Scientist: The site on this Mycena phosphatidylglycerol/phosphatidylinositol transfer protein mixes greasy side chains, charged ones and exposed backbone. How does a 92-residue minibinder satisfy all three?

Target: MFSRVTILFLWSALFLYAYASGWEYVDCGSPSQPLRIDSIELSPDPPVPGQDLSVTVKANVTETIEEGAAAGVVVKLGLIKLVQKTFDVCEEARNANAPFTCPVQPGPYTVVHTVALPREIPKAKFLIQVRGLGDSLCLDLRINFMKSAASIFTSPF

Starting binder: DEYLQPYLELIANGEFNLTLDEDDDDGHGHNEHFSEEDYMTYQSLKRLLEAMLRYVDRMPPEDPEARERMRRRIEELYRKLERIFRRFRQRQ

Here is the predicted structure of the unmutated complex.
Amino acid sequence: MFSRVTILFLWSALFLYAYASGWEYVDCGSPSQPLRIDSIELSPDPPVPGQDLSVTVKANVTETIEEGAAAGVVVKLGLIKLVQKTFDVCEEARNANAPFTCPVQPGPYTVVHTVALPREIPKAKFLIQVRGLGDSLCLDLRINFMKSAASIFTSPF
Amino acid sequence: DEYLQPYLELIANGEFNLTLDEDDDDGHGHNEHFSEEDYMTYQSLKRLLEAMLRYVDRMPPEDPEARERMRRRIEELYRKLERIFRRFRQRQ
């Protein structure tokens, strides 16, 4: 009498729950943009406050990236813009000991960057907008820090 | 205590700011509802700023002027956050 349908419902609920609590990215640039994002992987996935977060980016450069290239980052939390910063791409790559030097030649690249997440991060849906100068990159990264996997089972104290 | 240091460094560098992310003034601007999620974010930011103020007040005053500058910056951020929240409360 036990049904495979019951098992499928349990798997479906788990899948929907995990999908809703994840993160996502969108390459919003044109197909001809000089820098194409092939993939982004996070470890741990989902990100955990108070732990190191490894970000692995695989990208394809189709036009040489010269010294002086710049990018802007805006961090939004719902209705609030929290951070707005512009950085020099080549200087940041040197500071991070990236596996490339400027000028960056066309080709595929894999970059791993580790960020130490604070133990207390505001509860919010984070939208991180990255924009390269001259429309060279358009990337939106959404990370949901509103909910915790344990919040349903955690005592209110 | 030390979990607050990254935020204090951002404030000292002028990189932690609170501004309302308003849409362009167009005819399609539906009233932005102040959602339950927005309220939770507001409360979380408020709690963070309050924690930073308590931390700054407990620091030994090796440089009293630097401490007072940091306190004023945090208080300014707190007032900005309260203005944003008040603006949306009045729309409810």

Colleague: Every structure and binding effect here is computed, not measured. Mutations are always in the binder, and the partners they touch are the target's.

Scientist: The first step combines p.Glu15Met, p.Phe16Leu, p.Leu20Ile and p.Leu45Gln. In the binder's long loop, Glu15 pairs with Lys85, Phe16 touches Leu82 and Leu20 touches Leu79; helix 2's Leu45 meets Leu77 and Pro122. Is affinity lost or gained?

Colleague: Predicted affinity falls sharply, and no reliable pose emerges. Removing a salt bridge while putting polar glutamine against greasy residues may be too much.

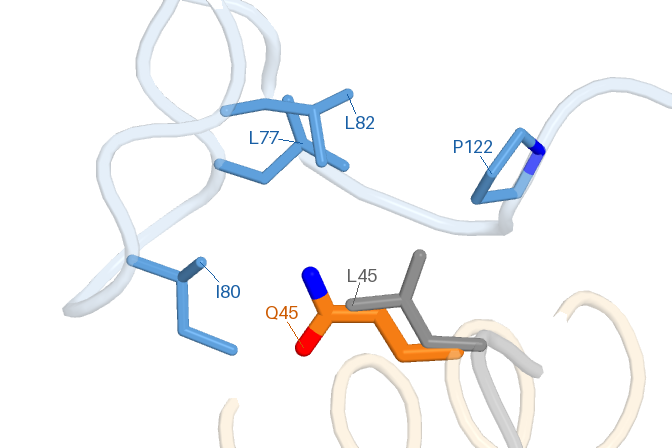
p.Leu45Gln overlaid on the earlier pose near target Leu77, Ile80, Leu82 and Pro122, with the old side chain gray, the new orange and the target blue. The close-ups each come from a single predicted structure, whose polar contacts are dashed; only those that persist from model to model count as bonds in the text.

Scientist: Next come p.Tyr7Gln, p.Glu15Asp, p.Phe16Val and p.Asp21Glu. Helix 1's Tyr7 touches Pro118 and hydrogen-bonds to Glu120's backbone; loop Asp21 pairs with Lys76. Stickier?

Colleague: No, predicted less sticky. Both salt bridges survive, but Gln7 lacks the hydrogen bond. That, or valine's smaller surface against Leu82, could explain it.

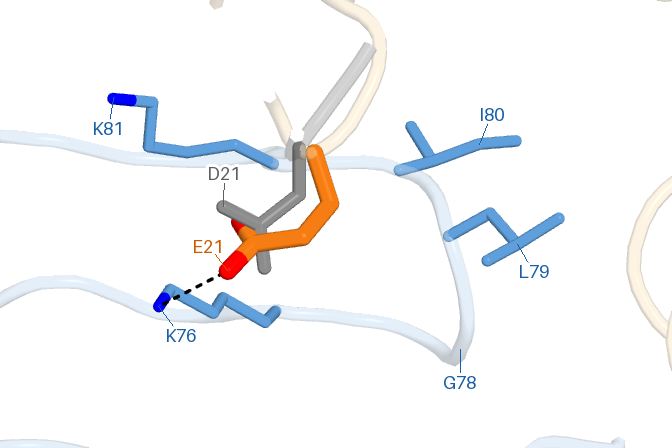
p.Asp21Glu beside target Lys76, Leu79 and Lys81.

Scientist: Is p.Ile84Met bad news? That helix 3 isoleucine only grazes Ile80.

Colleague: It's neutral news in the prediction. Methionine rests against Ile80, apparently adding little.

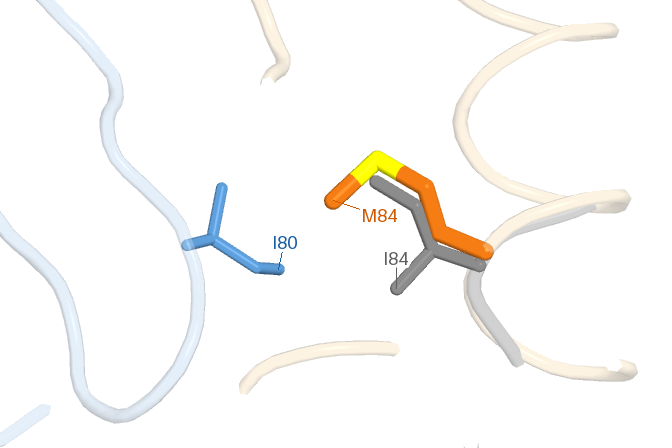
p.Ile84Met beside target Ile80.

Scientist: Does p.Asp21Tyr hurt? Besides pairing with Lys76, Asp21 bonds backbone to backbone with Leu79.

Colleague: No, the modelled interaction stays about the same. Tyrosine keeps that backbone bond, adds a hydrogen bond to Gly78's backbone and spreads over Lys76 and Gly78 through Lys81, perhaps offsetting the lost salt bridge.

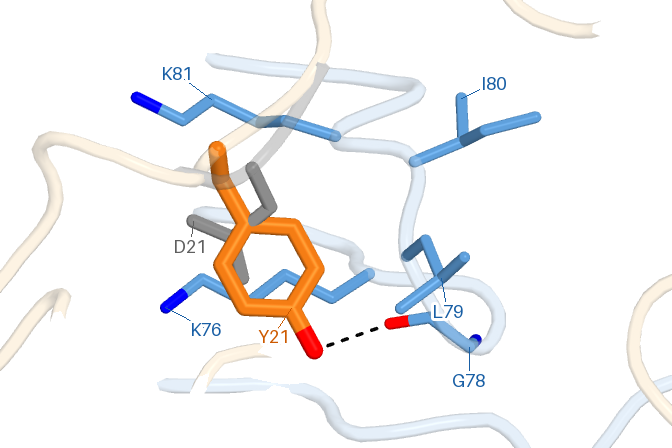
p.Asp21Tyr beside target Lys76 and Gly78 through Lys81.

Scientist: What is the impact of p.Phe16Met, where the ring lies on Leu82?

Colleague: Positive, by prediction, so it becomes the running best. Methionine touches the same leucine. Its flexible chain may fit better, though the contacts don't show why.

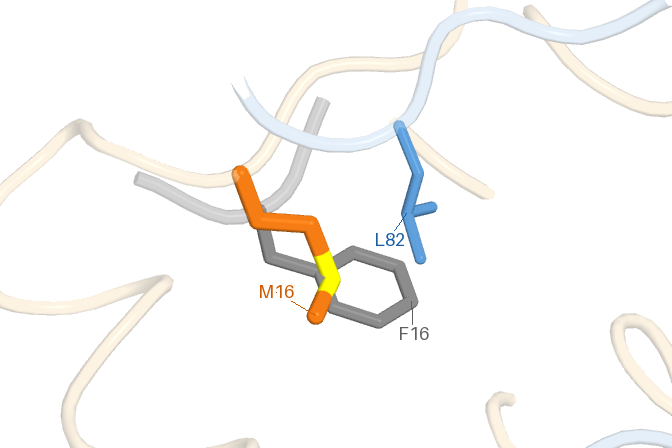
p.Phe16Met beside target Leu82.

Scientist: Now add p.Tyr7Met, p.Glu15Trp, p.Thr19Tyr and p.Leu20Met. Tyr7 currently touches Pro118, Pro122 and Glu120's backbone, Glu15 holds Lys85, loop Thr19 bonds to Lys81's backbone, and Leu20 covers Leu79. Lower or higher binding?

Colleague: Much lower, as modelled. Trp15 reaches Phe87 and Tyr19 leans on Lys81, but the Lys85 salt bridge goes, Met7 retains only Pro118, and Met20 scarcely reaches Leu79. The added bulk seems poor compensation.

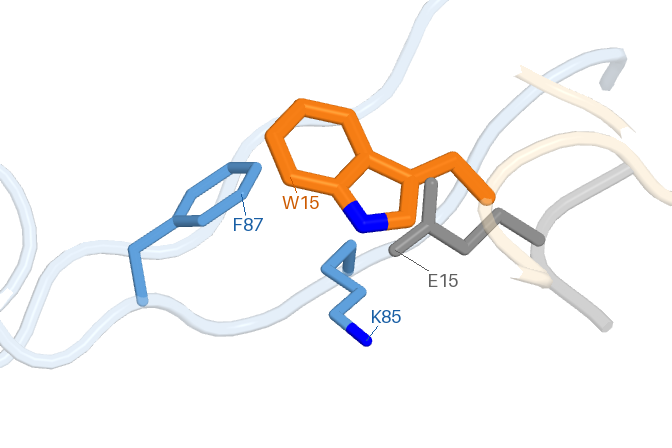
p.Glu15Trp beside target Lys85 and Phe87.

Scientist: Take p.Glu15Ala, p.Asn17Phe, p.Glu37Leu and p.Leu48Phe. Glu15 pairs with Lys85, and loop Asn17 bonds to Leu82's backbone. On helix 2, Glu37 pairs with Lys125 and Leu48 touches Pro122. Loss or gain?

Colleague: A large predicted loss. Phe17 adds contact with Lys81 and Gln84, and Phe48 with Glu120, but both lysine salt bridges vanish. Those lost charges are plausible causes, though neither is isolated.

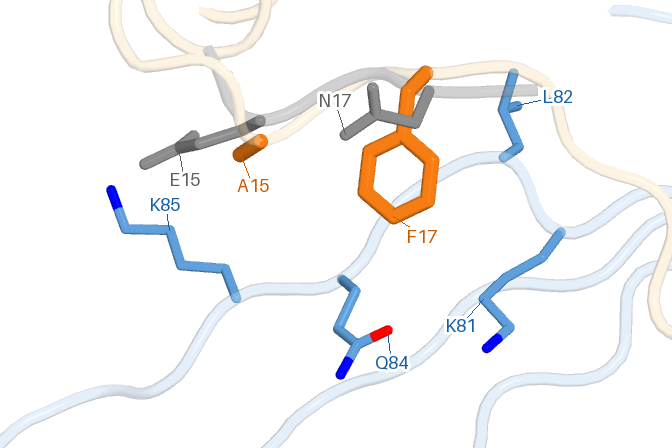
p.Glu15Ala and p.Asn17Phe beside target Lys81, Leu82, Gln84 and Lys85.

Scientist: Would p.Leu20Ser, p.Glu37Asp, p.Asp38Glu and p.Thr41Ile make it stickier? Leu20 and helix 2's Asp38 touch Leu79, and Glu37 holds Lys125. Nearby Thr41 meets Leu77 and Ala124 and hydrogen-bonds to Lys123's backbone.

Colleague: No, far less sticky in the model. Ser20 and Glu38 hardly touch Leu79, shorter Asp37 misses Lys125, and Ile41 loses the hydrogen bond. Reach seems to matter alongside charge.

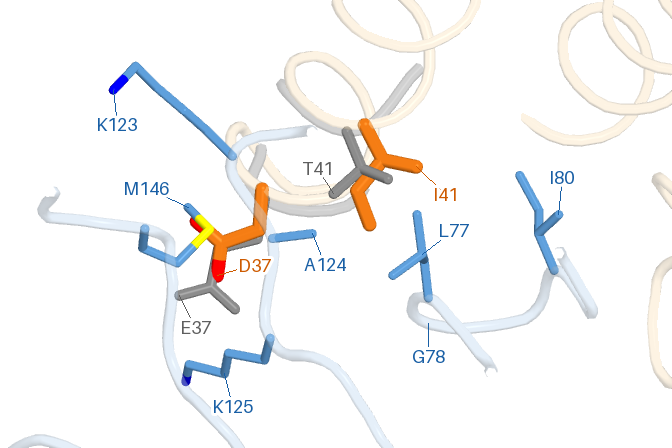
p.Thr41Ile and p.Glu37Asp near target Leu77, Lys123, Ala124, Lys125 and Met146.

Scientist: Are p.Glu15Asp, p.Asp21Thr, p.Asp23Tyr and p.Asp38Tyr bad news? Glu15 pairs with Lys85, loop residues Asp21 and Asp23 both pair with Lys76, and Asp38 touches Leu79.

Colleague: Yes, predicted binding suffers. Asp15 keeps its bridge and Tyr38 covers Gly78 and Leu79, but Lys76 loses both acidic partners. Replacing Asp21 alone with tyrosine is tolerated, so losing both may matter.

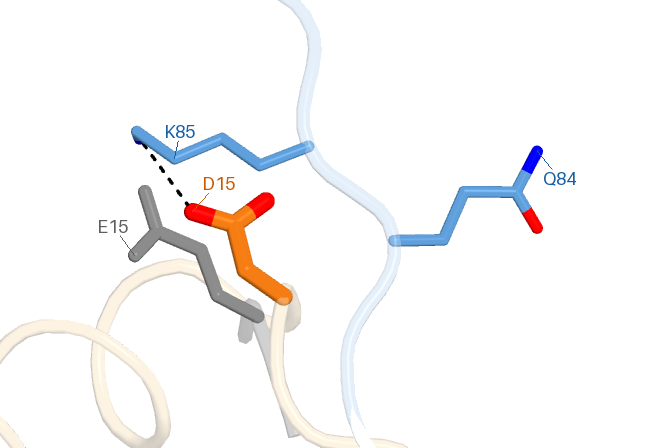
p.Glu15Asp beside target Gln84 and Lys85.

Scientist: Do p.Tyr7Gly, p.Leu10Gly, p.Glu15Lys and p.Met40Leu hurt? Tyr7 lies on Pro118 and Pro122, helix 1's Leu10 brushes Val83, Glu15 holds Lys85, and helix 2's Met40 touches Met146.

Colleague: Yes, severely by prediction, and the pose moves. Leu40 keeps Met146, but neither glycine holds a contact and the salt bridge is gone. Glycines may loosen the helix, while Lys15 brings like charge toward Lys85.

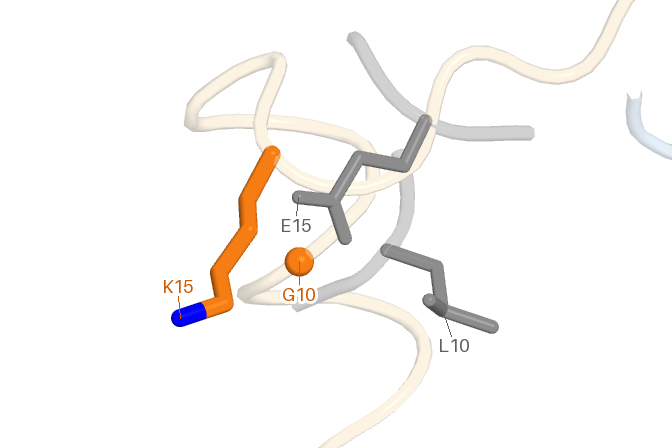
p.Glu15Lys and p.Leu10Gly, with the old binder overlaid on the new pose and no target residue near enough to draw.

Scientist: How about the impact of p.Leu4Phe? That helix 1 leucine has no consistent partner.

Colleague: Negligible, computationally. The ring meets Glu120, but binder Tyr3 loses that contact and others rearrange, suggesting an even trade.

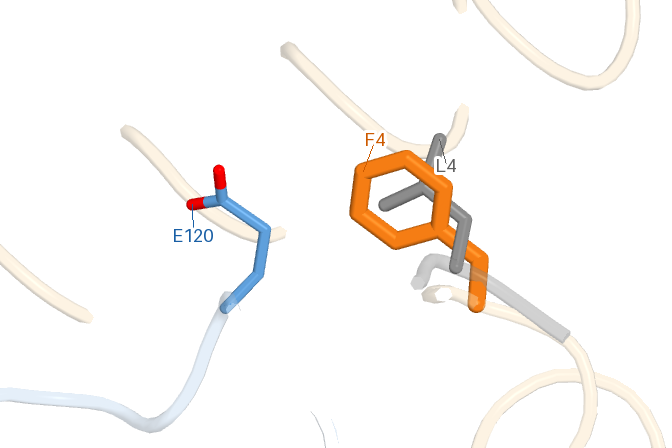
p.Leu4Phe beside target Glu120.

Scientist: Consider p.Leu18Val, p.His28Gln, p.Leu48Phe and p.Met52Leu. Loop Leu18 touches Leu82 and Leu48 touches Pro122; loop His28 and helix 2's Met52 have no lasting partners. Is binding lower or higher?

Colleague: Higher, as predicted, and all four join Met16 in the running best. Phe48 spans Glu120 and Pro122, Val18 merely skims Ile80 through Leu82, and Gln28 and Leu52 stay out of contact. Binder Tyr3 gains Ala116 and a hydrogen bond to target Asp52, while Tyr7 loses its bond to Glu120. Broader packing may help, but Phe48 also appears in an earlier losing combination, and no single mutation earns the credit.

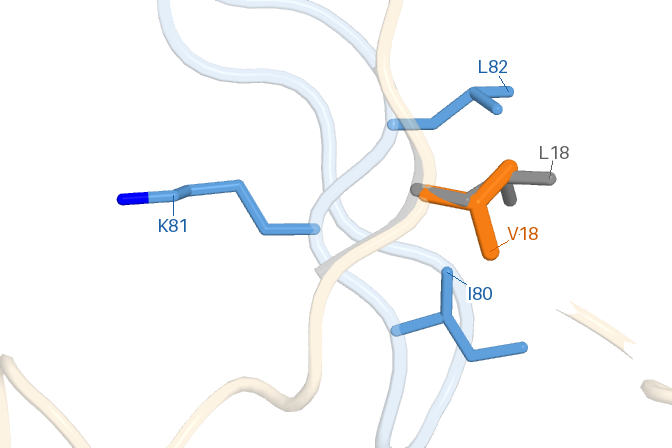
p.Leu18Val beside target Ile80, Lys81 and Leu82.

Scientist: Does p.Tyr3Arg lose or gain affinity? Besides bonding to target Asp52, this helix 1 tyrosine covers Gly50, Gln51 and Ala116 through Pro118.

Colleague: Neither, according to the prediction. Arginine covers the same patch, forms a salt bridge with Asp52 and bonds to Gly50's backbone. Either long, hydrogen-bonding side chain seems adequate.

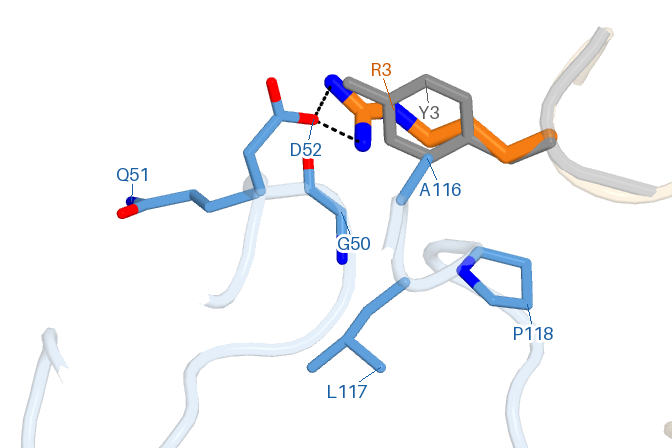
p.Tyr3Arg beside target Gly50, Gln51, Asp52 and Ala116 through Pro118.

Scientist: Is it stickier with p.Glu32His, at a loop position without a stable contact?

Colleague: No, it's expected to be unchanged. Histidine reaches Leu79, which is perhaps covered well enough already.

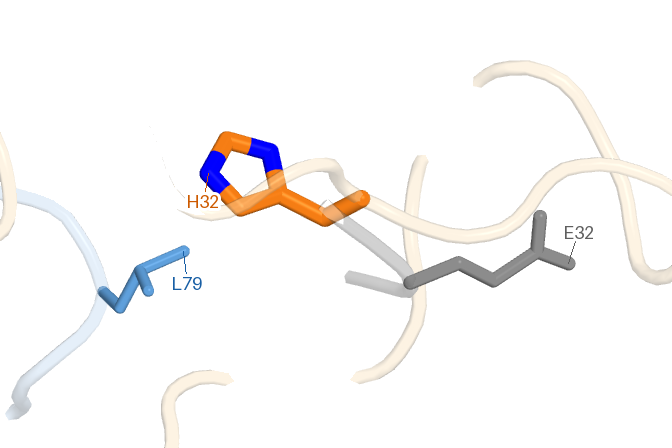
p.Glu32His beside target Leu79.

Scientist: Is p.Asn17Asp bad news, given Asn17's backbone bond with Leu82?

Colleague: Neutral news, as computed. The bond persists, presumably because it doesn't involve the side chain.

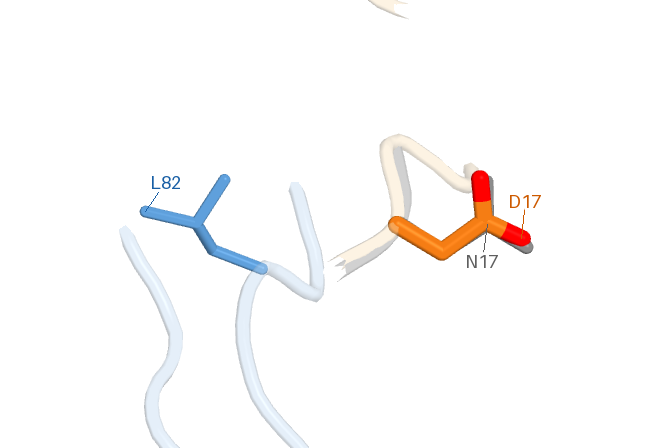
p.Asn17Asp beside target Leu82.

Scientist: Do p.Tyr3Asp, p.Val18Asp, p.Thr19Val and p.Leu20Met hurt? Tyr3 holds the patch around target Asp52, Val18 skims the strand, Thr19 bonds to Lys81's backbone and Leu20 covers Leu79.

Colleague: Yes, predicted binding weakens and the binder repositions. Asp3 loses contact, possibly repelled by Asp52, and Asp18 and Met20 make only glancing contacts. Val19 touches Ile80, but the backbone bonds from binder positions 17, 19 and 21 disappear, suggesting the loop slips off the strand.

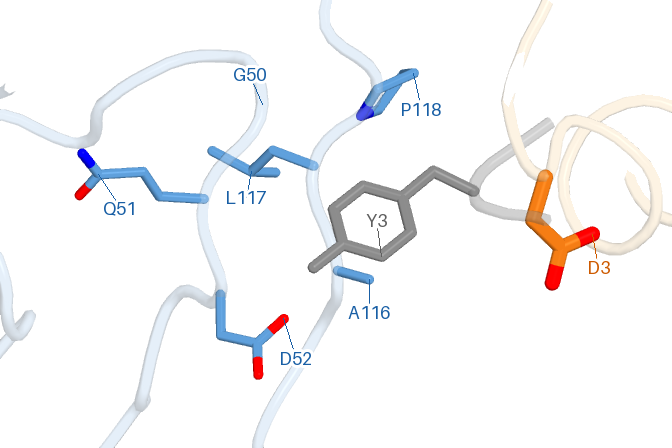
p.Tyr3Asp with target Gly50, Gln51, Asp52 and Ala116 through Pro118.

Scientist: What is the impact of p.Asp1Glu, p.Val18Ile, p.Asp21Glu and p.Phe48Asn? Terminal Asp1 sits near like-charged Glu120, Val18 skims Leu82, Asp21 pairs with Lys76, and Phe48 covers Glu120 and Pro122.

Colleague: Strongly negative in the prediction. Glu1 has no steady partner, Ile18 meets Leu82 and Glu21 keeps its bridge. Asn48 bonds to Glu120's backbone but leaves Pro122, and binder Tyr3 loses Asp52, Ala116 and Leu117. Losing the ring may unsettle that region, though this isn't tested alone.

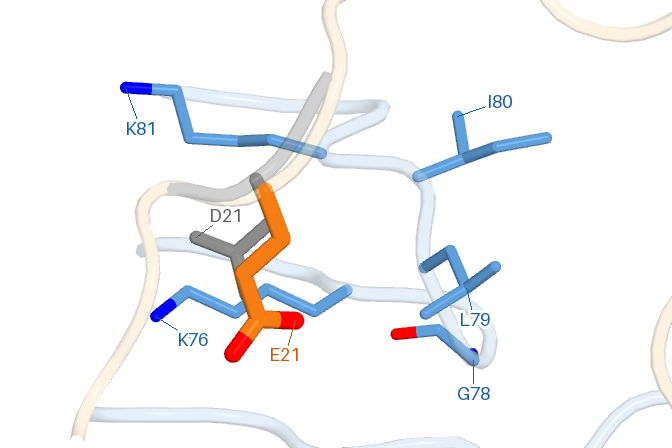
p.Asp21Glu beside target Lys76 and Gly78 through Lys81.

Scientist: Which design comes out best overall?

Colleague: The one carrying p.Phe16Met, p.Leu18Val, p.His28Gln, p.Leu48Phe and p.Met52Leu. It is predicted to bind better than the start, with a confidently modelled interface.

Final binder: DEYLQPYLELIANGEMNVTLDEDDDDGQGHNEHFSEEDYMTYQSLKRFLEALLRYVDRMPPEDPEARERMRRRIEELYRKLERIFRRFRQRQ

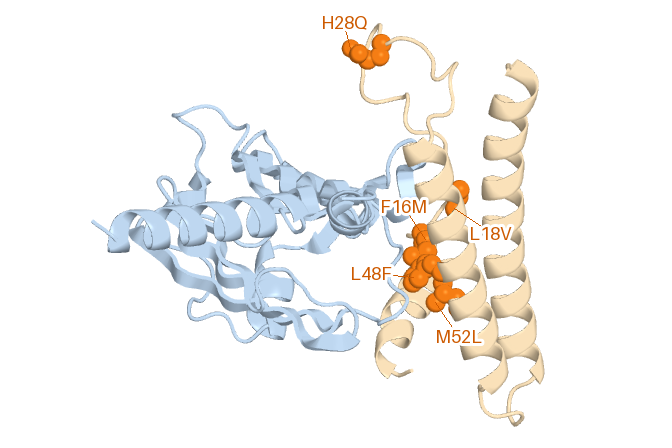
The final complex, with the target pale blue, the binder pale orange and side chains that differ from the start as orange spheres.

Scientist: So what does this target want?

Colleague: The predictions favor a loop running along the target's strand, with binder positions 15, 17, 19 and 21 bonding to the backbone of Gln84, Leu82, Lys81 and Leu79. They favor greasy cover too: binder Met16 on Leu82, Leu20 on Leu79, Leu45 by Ile80 and Leu82, and Phe48 on Pro122. Binder Tyr7 and Thr41 add packing on Pro118 and Leu77, and position 3 takes tyrosine or arginine beside target Asp52. Acids at binder positions 15, 21 and 37 suit Lys85, Lys76 and Lys125, although tyrosine can substitute at 21.

The predictions disfavor stripping several of those acids, glycines in helix 1, an acid at position 3, and polar replacements at 20, 45 or 48. Those warnings come from combined mutations, so each is tentative. Simply adding a contact at the edge brings no predicted benefit in these steps.